The target is a PBS lyase HEAT domain protein repeat-containing protein from Methanococcales.

Target sequence: MNYKKMFRLGNRSKLKALKEIYNKDVDEILELEILEDVFTLVRETKEKDLEDIIYEFQTFDPKNREIIALGIKIIGKVGEKYVEEVYNYIPFLIKSLDSEFEVIRYASAEALAKIPSKLTIYAYPKLIKNMDNKVYADALVSLIFKAENKEAILLELYKNFDSFYSLYVLKKIAEIDKNLVYDFIPLVLKHINKEEAKEFLRYLKGYDDKV

Starting antibody Fv, numbered sequentially along each chain: VH: DVQLQESGPSLVKPSQTLSLTCSVTGDSRSSYRVSWIRKFPGNRLEYMGYVRYRGSTYYNPSLKSRISITRDTSKNQYYLDLNSVTTEDTATYYCANGFMDYWGQGTLVTVSA VL: DIVLTQSPATLSVTPGNSVSLSCRASQSVDFGLHWYQQKSHESPRLLIKFAFESESGIPSRFSGSGSGTDFTLSINSVETEDFGMYFCQQSKSKVYTFGGGTKLEIK

Predicted structure:
């Protein structure tokens, strides 16, 4: 159990160490006193360069993006229970939503959804702009649950109501509180050729007044 | 609800070891880290260190040669030992749970000949 | 060590007025700045975590702002129970440090 030494080796050893750490319960992870080392590995590992291109085509070793994503998942797992242990890493997780690699973006979105902090809510503009992905859509719903004032998020969703999962997110919001979505009806009608839009309108009008 | 209470001597002679106990009750098992903090005359606060439930510790480097923080999980008690005290160690000593969300009442320890 | 400088050292205010307390860090602590209240003969009470996240049960008249090196605790419409000492504390470094405090007293 010399994880700090393994982090200084190649990607195979790094990923092995991260997998072992990720499979531990959160309190065990904290007792290792390695969370800062995990974050340093995530922050300092380059997502892509010329060697990564060559590596991707010519070797069986794990890629840098897999190391980064698993490190982010560890941070999210710990932060779900002990937000104070990862609070300073939240700005990096929000920035990681801009990664060109979906494995990194999805790990970041899932981590931000799990961490019970008001700071994570600042991720919503980036999530809304990429809702052709269900992981982002689900993370956005989680952020909406956490927000005390949902108005800014709903306005941004309204202005960017053109993603594959926009209707899905709106339906999930309606399941929380139908009153939050009535202003969207004119916009949903513009999409009436989609079965999801018809189902949404039937849900609002019909059957389920009690939820 | 978590409740913490410090106990131990109120007077310690120079060069002796200051030993305090923190008793924790009402724990919902949300956090098992206990910290020690002291407040000097004149309102200056100093973080001393912590122990986690499974025994890993952190000590303020300014105290590292003199401090020991331990626990007895069967009694849910946490212990502070500060060796070789001087009058400069006169302070109110607190224990706190988690990220210092809940503090004990504090105990004044005077170091005097 | 990260030095936290609180100003003013003492702040005299008439109940009902609003005040702001300053905490400046010697280097960036990101959002890792926390505010405590300590009344005479009481233990410290955590008010605000991570610059602006209020603890449960803290009156809404207390709010925090700032990031990096400059932080503010604001108290809207000070009440008589608010008088006492206020401390900031950083957690960016494991060597947690506290500010020297601001004494809030009745004018």
């Amino acid at each position: 159990m010399n994880y700090k030494k393994m982090f200084r080796l190649g990607n195979r050893s790094k990923l092995k160490a991260l997998k072992e750490i990720y499979n531990k319960d959160v309190d065990e992870i904290l007792e290792l006193e390695i969370l800062e080392d995990v974050f340093t590995l995530v922050r300092e590992t380059k997502e892509k360069d010329l060697e990564d291109i060559i590596y991707e085509f010519q070797t069986f070793d794990p890629k840098n993006r897999e190391i980064i994503a698993l490190g982010i998942k560890i941070i999210g797992k710990v932060g779900e229970k002990y937000v104070e242990e990862v609070y300073n890493y939240i700005p990096f997780l929000i920035k990681s939503l801009d990664s060109e690699f979906e494995v990194i973006r999805y790990a970041s979105a899932e981590a931000l959804a799990k961490i019970p902090s008001k700071l994570t809510i600042y991720a919503y503009p980036k999530l809304i702009k990429n809702m052709d992905n269900k992981v982002y859509a689900d993370a956005l719903v989680s952020l909406i649950f956490k927000a005390e004032n949902k108005e800014a998020i709903l306005l941004e969703l309204y202005k960017n109501f053109d993603s594959f999962y926009s209707l899905y997110v709106l339906k999930k919001i309606a399941e929380i509180d139908k009153n939050l979505v009535y202003d969207f009806i004119p916009l949903v009608l513009k999409h009436i050729n989609k079965e999801e839009a018809k189902e949404f309108l039937r849900y609002l009008k019909g059957y389920d007044d009690k939820v | 609800d978590v409740q913490l209470q410090e106990s131990g001597p109120s007077l310690v002679k120079p060069s002796q070891t200051l030993s305090l106990t923190c008793s924790v009750t009402g724990d919902s098992r949300s956090s098992y880290r206990v910290s020690w903090i002291r407040k000097f005359p004149g309102n200056r606060l100093e973080y001393m260190g912590y122990v986690r439930y499974r025994g890993s510790t952190y000590y303020n480097p300014s105290l590292k040669s003199r401090i020991s923080i331990t626990r007895d999980t069967s009694k849910n008690q946490y212990y502070l030992d500060l060796n070789s005290v001087t009058t400069e160690d006169t302070a109110t000593y607190y224990c706190a749970n988690g990220f210092m969300d809940y503090w004990g009442q504090g105990t004044l320890v005077t170091v005097s000949a | 060590d990260i030095v936290l400088t609180q100003s003013p050292a003492t702040l005299s205010v008439t109940p009902g007025n609003s005040v702001s307390l300053s905490c400046r860090a010697s280097q960036s602590v990101d959002f890792g700045l926390h505010w405590y209240q300590q009344k005479s003969h009481e233990s410290p009470r955590l008010l605000i975590k991570f610059a602006f996240e209020s603890e449960s049960g803290i009156p809404s008249r207390f709010s925090g702002s700032g990031s990096g090196t400059d932080f503010t605790l604001s108290i809207n419409s000070v009440e008589t129970e608010d008088f006492g000492m206020y401390f900031c504390q950083q957690s960016k470094s494991k060597v947690y440090t506290f500010g020297g405090g601001t004494k809030l007293e009745i004018k």

All structures and effects on binding described here are computational predictions, not measurements.

## Round 1

Heavy-chain Y53R in CDR-H2 is paired with light-chain D30Q in CDR-L1. The old residues only graze the target, Tyr53 at Glu31 and Asp30 at Asn88. Predicted binding is stronger, and the pair becomes the baseline. Arg53 and nearby heavy-chain Gly55 now make backbone hydrogen bonds to target Glu31, while Gln30 stays peripheral. Both mutations make the antibody more positive, which plausibly suits this acidic surface.

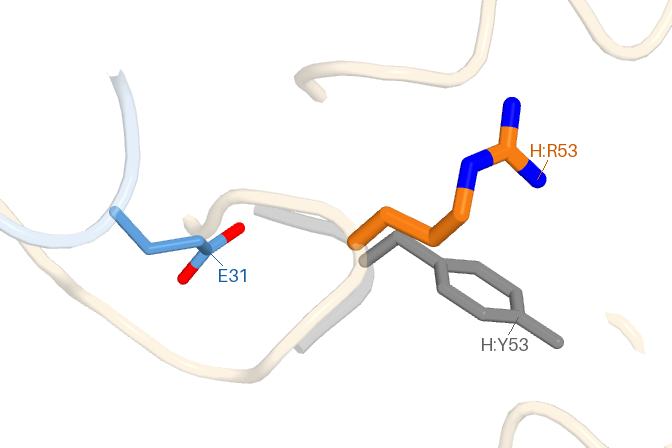
Heavy-chain Y53R beside target Glu31, with the old side chain gray, the new one orange and the target blue. The close-ups each come from a single predicted structure, whose polar contacts are dashed; some don't hold up in repeat predictions, and the text doesn't count them.

## Round 2

Heavy-chain Y50N replaces a tyrosine that hydrogen-bonds to target Glu33, and light-chain S91D replaces a serine that brushes target Asn88. The pair is predicted to be strongly deleterious, and no reliable complex emerges. Asparagine may be too short to reach Glu33, and aspartate brings negative charge toward an acidic target.

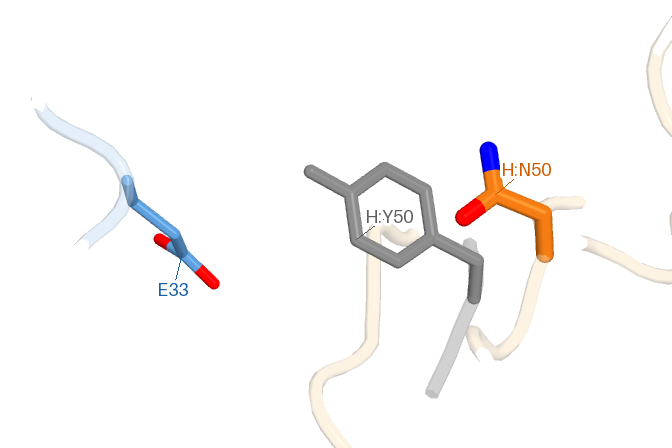
Heavy-chain Y50N with target Glu33.

## Round 3

The mutations are heavy-chain Y32I and light-chain E53T. Tyr32 lies against target Leu30 and Tyr82 and hydrogen-bonds to Glu85; Glu53 hydrogen-bonds to target Tyr87, Ser117 and the backbone of Lys118 and Leu119. The variant is predicted to bind far worse, and its placement is uncertain. Shorter, branched side chains probably cannot maintain either polar network.

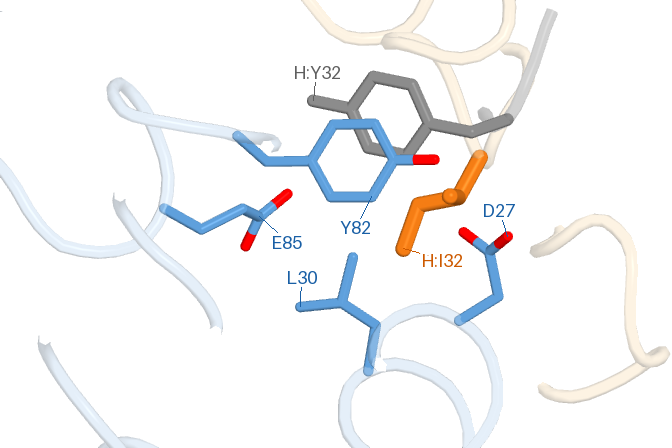
Heavy-chain Y32I laid onto the earlier pose, with target Asp27, Leu30, Tyr82 and Glu85.

## Round 4

Heavy-chain R52H comes with light-chain F50Y in CDR-L2. Arg52 forms salt bridges with target Glu33 and Glu85 and hydrogen-bonds to the Leu30 backbone, while Phe50 rests against target Glu84 and Tyr87. Predicted binding is much weaker, with no dependable docking. Histidine lacks arginine's reach and steady charge, making it the likelier cause, though the added hydroxyl on the light chain may contribute.

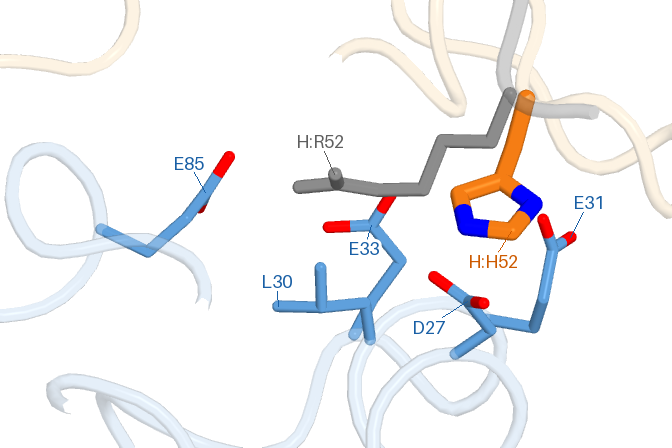
Heavy-chain R52H laid onto the earlier pose, with target Asp27, Leu30, Glu31, Glu33 and Glu85.

## Round 5

Heavy-chain S56Y and light-chain G32Q enlarge two small residues. Ser56 hydrogen-bonds to target Glu31, and Gly32 skims target Asn88. The change is computed to be highly unfavorable. Gln32 meets Asn88 more fully, but Tyr56 leaves Glu31 for Glu33, and heavy-chain Arg54 loses its salt bridge to target Asp25. The extra bulk seems to unseat CDR-H2.

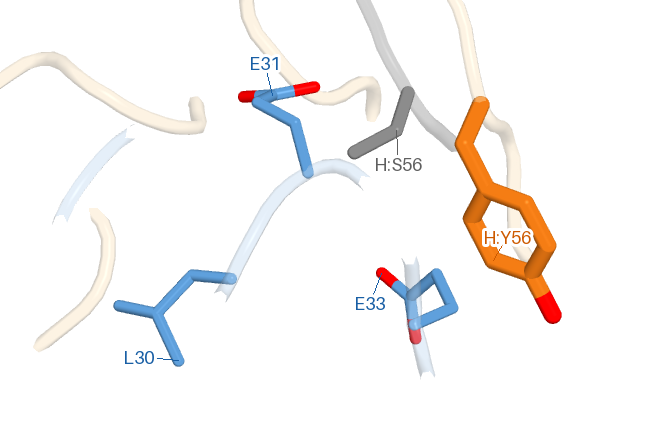
Heavy-chain S56Y with target Leu30, Glu31 and Glu33.

## Round 6

Both R54N and F99L fall in the heavy chain. Arg54 pairs with target Asp25 and contacts Glu31; Phe99, in CDR-H3, leans on target Glu84. Together they are predicted to be severely deleterious, leaving no trustworthy model of the complex. Losing a positive charge beside the acidic residues is a plausible explanation.

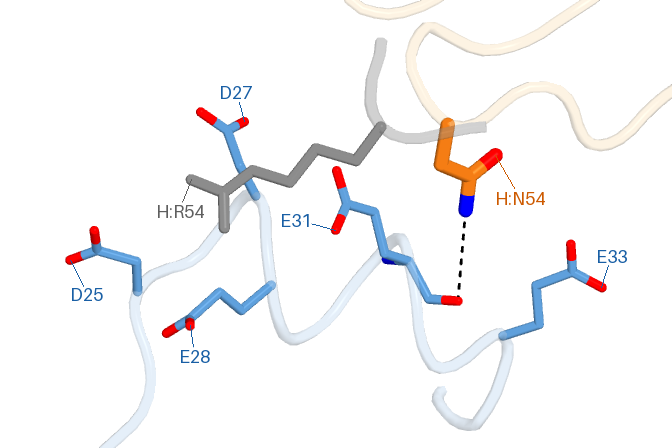
Heavy-chain R54N with target Asp25, Asp27, Glu28, Glu31 and Glu33.

## Round 7

This round combines heavy-chain S30K, S31A, S56A and F99G. Ser30 and Ser31 have no stable target contact, Ser56 hydrogen-bonds to target Glu31, and Phe99 touches target Glu84. The design is predicted to bind better, and all four mutations enter the baseline.

Lys30 and Ala31 remain free of the target, and Ala56 keeps the backbone hydrogen bond to Glu31. Gly99 hardly reaches Glu84, which now hydrogen-bonds to heavy-chain Tyr32 and loses its salt bridge with light-chain Lys49. Light-chain Ser91 gains a backbone hydrogen bond to target Asn88. Removing the phenyl ring may let the interface resettle, although no single mutation can be credited.

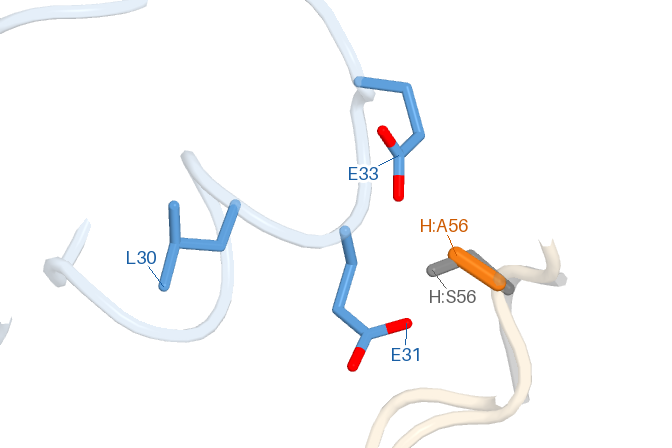
Heavy-chain S56A with target Leu30, Glu31 and Glu33.

## Round 8

Heavy-chain R29E reverses a CDR-H1 charge that sits at the fringe of target Tyr82. Light-chain K92Y changes a CDR-L3 residue whose backbone hydrogen-bonds to target Asn88. The pair is predicted to be beneficial and is carried forward. Glu29 forms a salt bridge with target Lys81, and Tyr92 preserves the backbone bond. The new charge pair is the likeliest reason: even on a largely acidic target, the local charge matters.

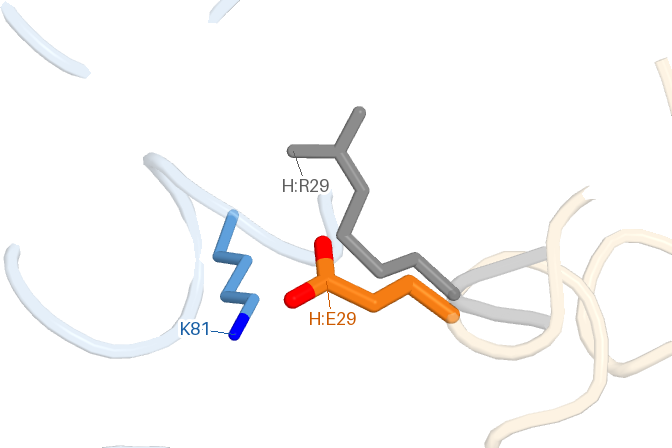
Heavy-chain R29E with target Lys81.

## Round 9

In the light chain, F31W enlarges a ring that touches target Leu119, and S91T alters a residue whose backbone bonds to target Asn88. Predicted binding is essentially unchanged, so the baseline stays. Trp31 spreads onto target Tyr87 and Pro91, and Thr91 keeps the backbone bond. There appears to be room for a larger ring, but the added contact brings no clear gain.

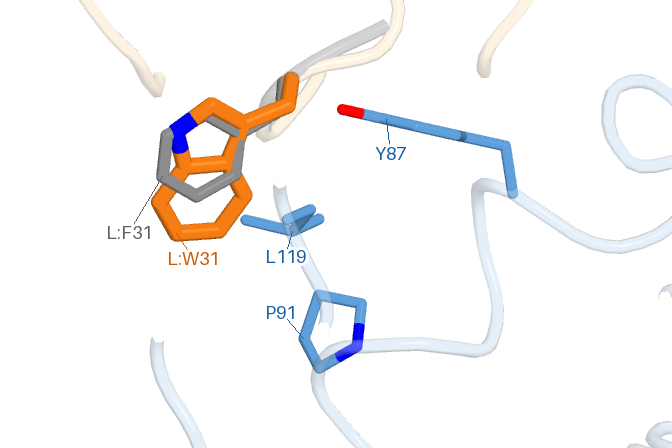
Light-chain F31W with target Tyr87, Pro91 and Leu119.

## Round 10

Heavy-chain E29A and R54F accompany light-chain F31H and G32D. Glu29 and Arg54 form salt bridges with target Lys81 and Asp25, respectively; Phe31 touches target Leu119, and Gly32 lies near target Asn88. The combination is computed to be very unfavorable, and the antibody cannot be placed reliably. Removing both charge pairs could be enough to explain this, although the light-chain mutations also put polar groups near a hydrophobic patch.

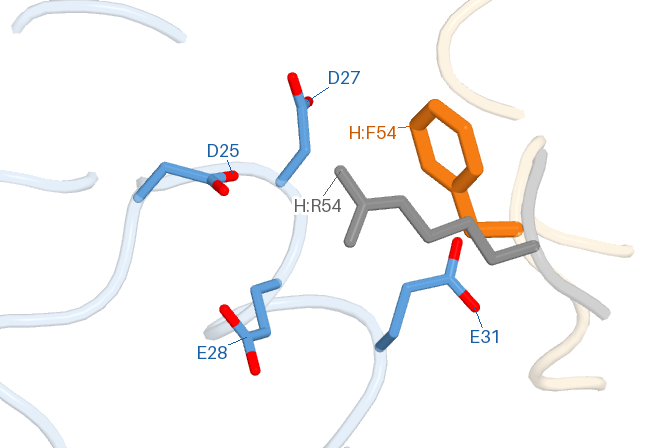
Heavy-chain R54F laid onto the earlier pose, with target Asp25, Asp27, Glu28 and Glu31.

## Round 11

Heavy-chain A56L and G99R are tried with light-chain F31L and F50I. On the target, Ala56 contacts Glu31 and Glu33, Gly99 grazes Glu84, Phe31 meets Leu119, and Phe50 covers Glu84 and Tyr87. Predicted binding is far weaker.

Leu56 and Leu31 keep their partners, Arg99 meets Glu84 without a salt bridge, and Ile50 trades Glu84 for Leu119. Elsewhere, heavy-chain Glu29 releases target Lys81, and heavy-chain Tyr50 releases Glu33. The larger heavy-chain residues may shift the fit enough to break these polar contacts.

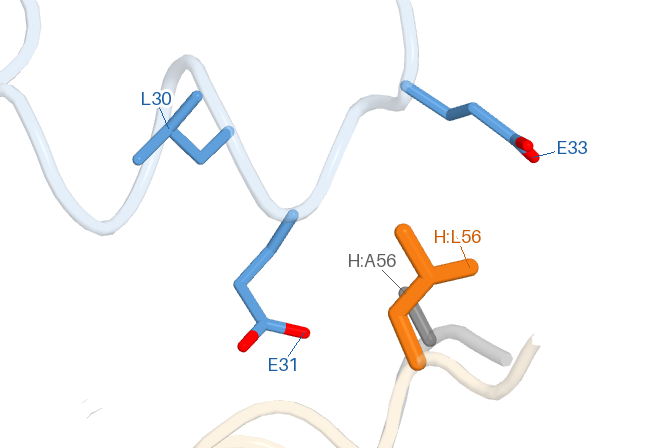
Heavy-chain A56L with target Leu30, Glu31 and Glu33.

## Round 12

Heavy-chain R52Y and R53K alter neighbors in CDR-H2. Arg52 bridges target Glu33 and Glu85, and Arg53 makes a backbone hydrogen bond to target Glu31. This variant is predicted to bind worse. Tyr52 still lies against Leu30 and Glu31 and hydrogen-bonds to Glu85, but the salt bridges are gone, and Lys53 scarcely reaches Glu31. A neutral ring seems only a partial substitute for arginine between carboxylates.

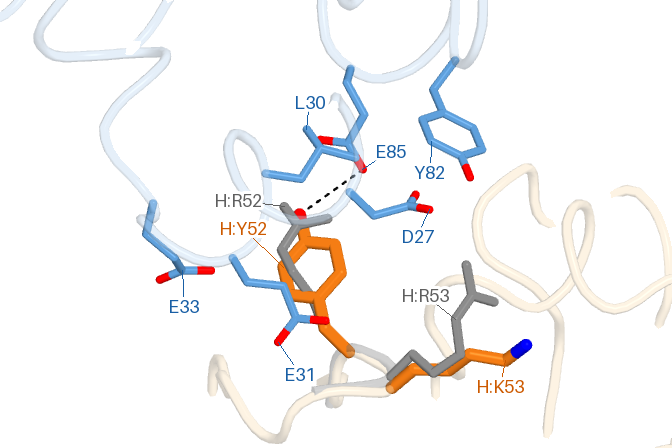
Heavy-chain R52Y and R53K with target Asp27, Leu30, Glu31, Glu33, Tyr82 and Glu85.

## Round 13

Heavy-chain A56I joins light-chain F31W, F50Y and K94S. Ala56 makes a backbone bond to target Glu31, the phenylalanines cover target Glu84, Tyr87 and Leu119, and Lys94 pairs with target Glu33. The set is predicted to be strongly deleterious.

Trp31 extends as far as target Tyr122, and Tyr50 keeps the old ring's partners. However, Ile56 loses the backbone bond, Ser94 loses the salt bridge, and heavy-chain Arg52 no longer hydrogen-bonds to target Leu30. Since F31W was tolerated in round 9, the disruption around Glu31 and Glu33 is the more probable cause.

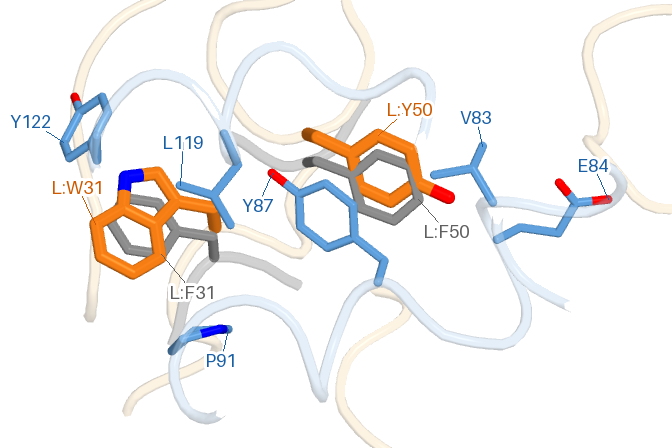
Light-chain F31W and F50Y with target Val83, Glu84, Tyr87, Pro91, Leu119 and Tyr122.

## Round 14

Here heavy-chain R33K and A56S go with light-chain Q30G and F31Y. On the target, Arg33 pairs with Glu85, Ala56 sits against Glu31 and Glu33, Gln30 brushes Asn88 and Pro91, and Phe31 touches Leu119. The predicted effect is neutral, and the baseline is retained. Lys33 keeps the salt bridge, Ser56 adds hydrogen bonds to Glu31 and Glu33, Gly30 loses only marginal contacts, and Tyr31 adds Tyr87. Preserving charge, small size and an aromatic ring at the engaged positions probably explains the tolerance.

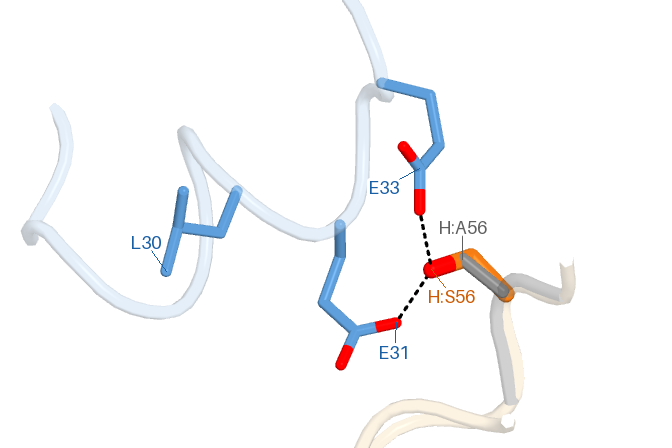
Heavy-chain A56S with target Leu30, Glu31 and Glu33.

## Round 15

Heavy-chain R52Y is now paired with light-chain F31K. Arg52 holds target Glu33 and Glu85, while Phe31 rests on target Leu119. Predicted binding is much weaker, and no convincing complex forms. The drop exceeds that of round 12, which also carried R52Y, suggesting that a charged lysine beside Leu119 adds its own penalty.

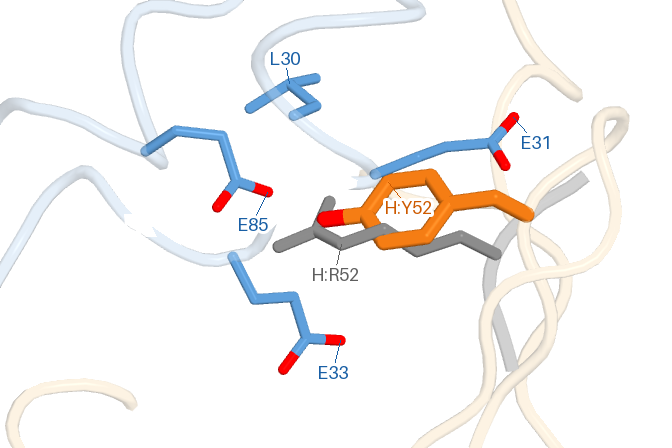
Heavy-chain R52Y with target Leu30, Glu31, Glu33 and Glu85.

## Round 16

Heavy-chain Y32I is combined with light-chain K94Y. Tyr32 contacts target Leu30 and Tyr82 and hydrogen-bonds to Glu84 and Glu85; Lys94 pairs with target Glu33. The pair is computed to be highly unfavorable. Ile32 retains only Tyr82, Tyr94 finds no lasting partner, and heavy-chain Arg54 loses target Asp25. Both mutations remove polar groups that face glutamates, which probably accounts for the decline.

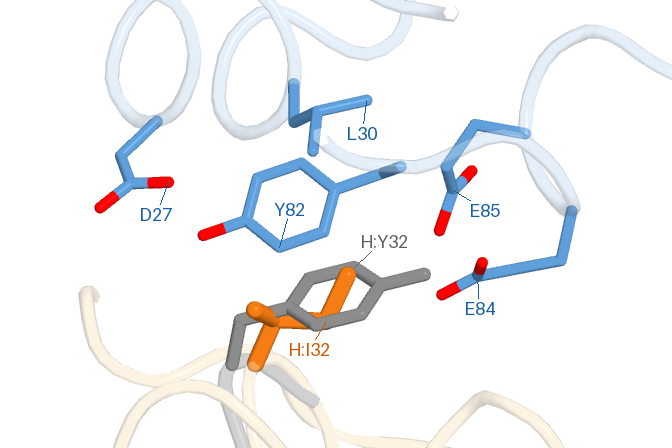
Heavy-chain Y32I with target Asp27, Leu30, Tyr82, Glu84 and Glu85.

## What the target wants

The best design is the baseline from round 8, predicted to bind far better than the start and modelled with a confident interface. It carries heavy-chain R29E, S30K, S31A, Y53R, S56A and F99G, with light-chain D30Q and K92Y.

Final sequence: VH: DVQLQESGPSLVKPSQTLSLTCSVTGDSEKAYRVSWIRKFPGNRLEYMGYVRRRGATYYNPSLKSRISITRDTSKNQYYLDLNSVTTEDTATYYCANGGMDYWGQGTLVTVSA VL: DIVLTQSPATLSVTPGNSVSLSCRASQSVQFGLHWYQQKSHESPRLLIKFAFESESGIPSRFSGSGSGTDFTLSINSVETEDFGMYFCQQSYSKVYTFGGGTKLEIK

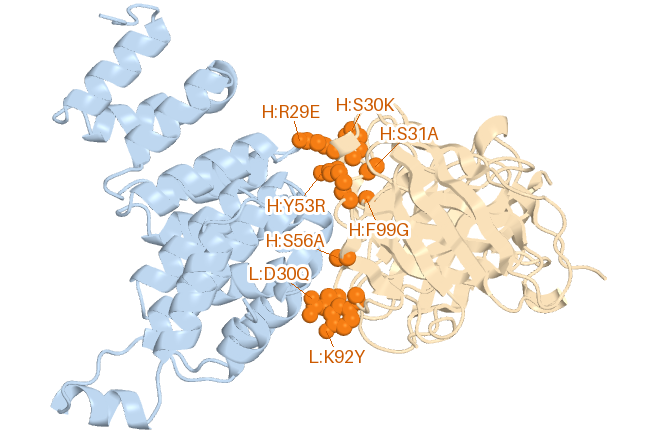
The final complex, with the target pale blue, the antibody pale orange and side chains that differ from the start as orange spheres.

Because mutations always came in groups, individual preferences are inferences. The predictions favor positive charge facing the target's acidic residues: heavy-chain Arg52 between Glu33 and Glu85, heavy-chain Arg54 at Asp25, arginine or lysine at heavy-chain 33 for Glu85, and light-chain Lys94 at Glu33. Heavy-chain Tyr32 and Tyr50 add hydrogen bonds to these glutamates. Acidic side chains suit particular spots, with heavy-chain Glu29 facing target Lys81 and light-chain Glu53 engaging target Tyr87, Ser117 and Lys118.

The predictions also favor alanine or serine at heavy-chain 56, keeping the CDR-H2 backbone against target Glu31, and the best design has glycine at heavy-chain 99. Light-chain Phe31, Phe50 and Phe52 cover the patch around target Tyr87 and Leu119, with tyrosine or tryptophan also tolerated at 31. The changes to avoid, on this computed evidence, are bulk at heavy-chain 56, charge at light-chain 31, and giving up the central salt bridges or tyrosine hydrogen bonds for extra nonpolar contact.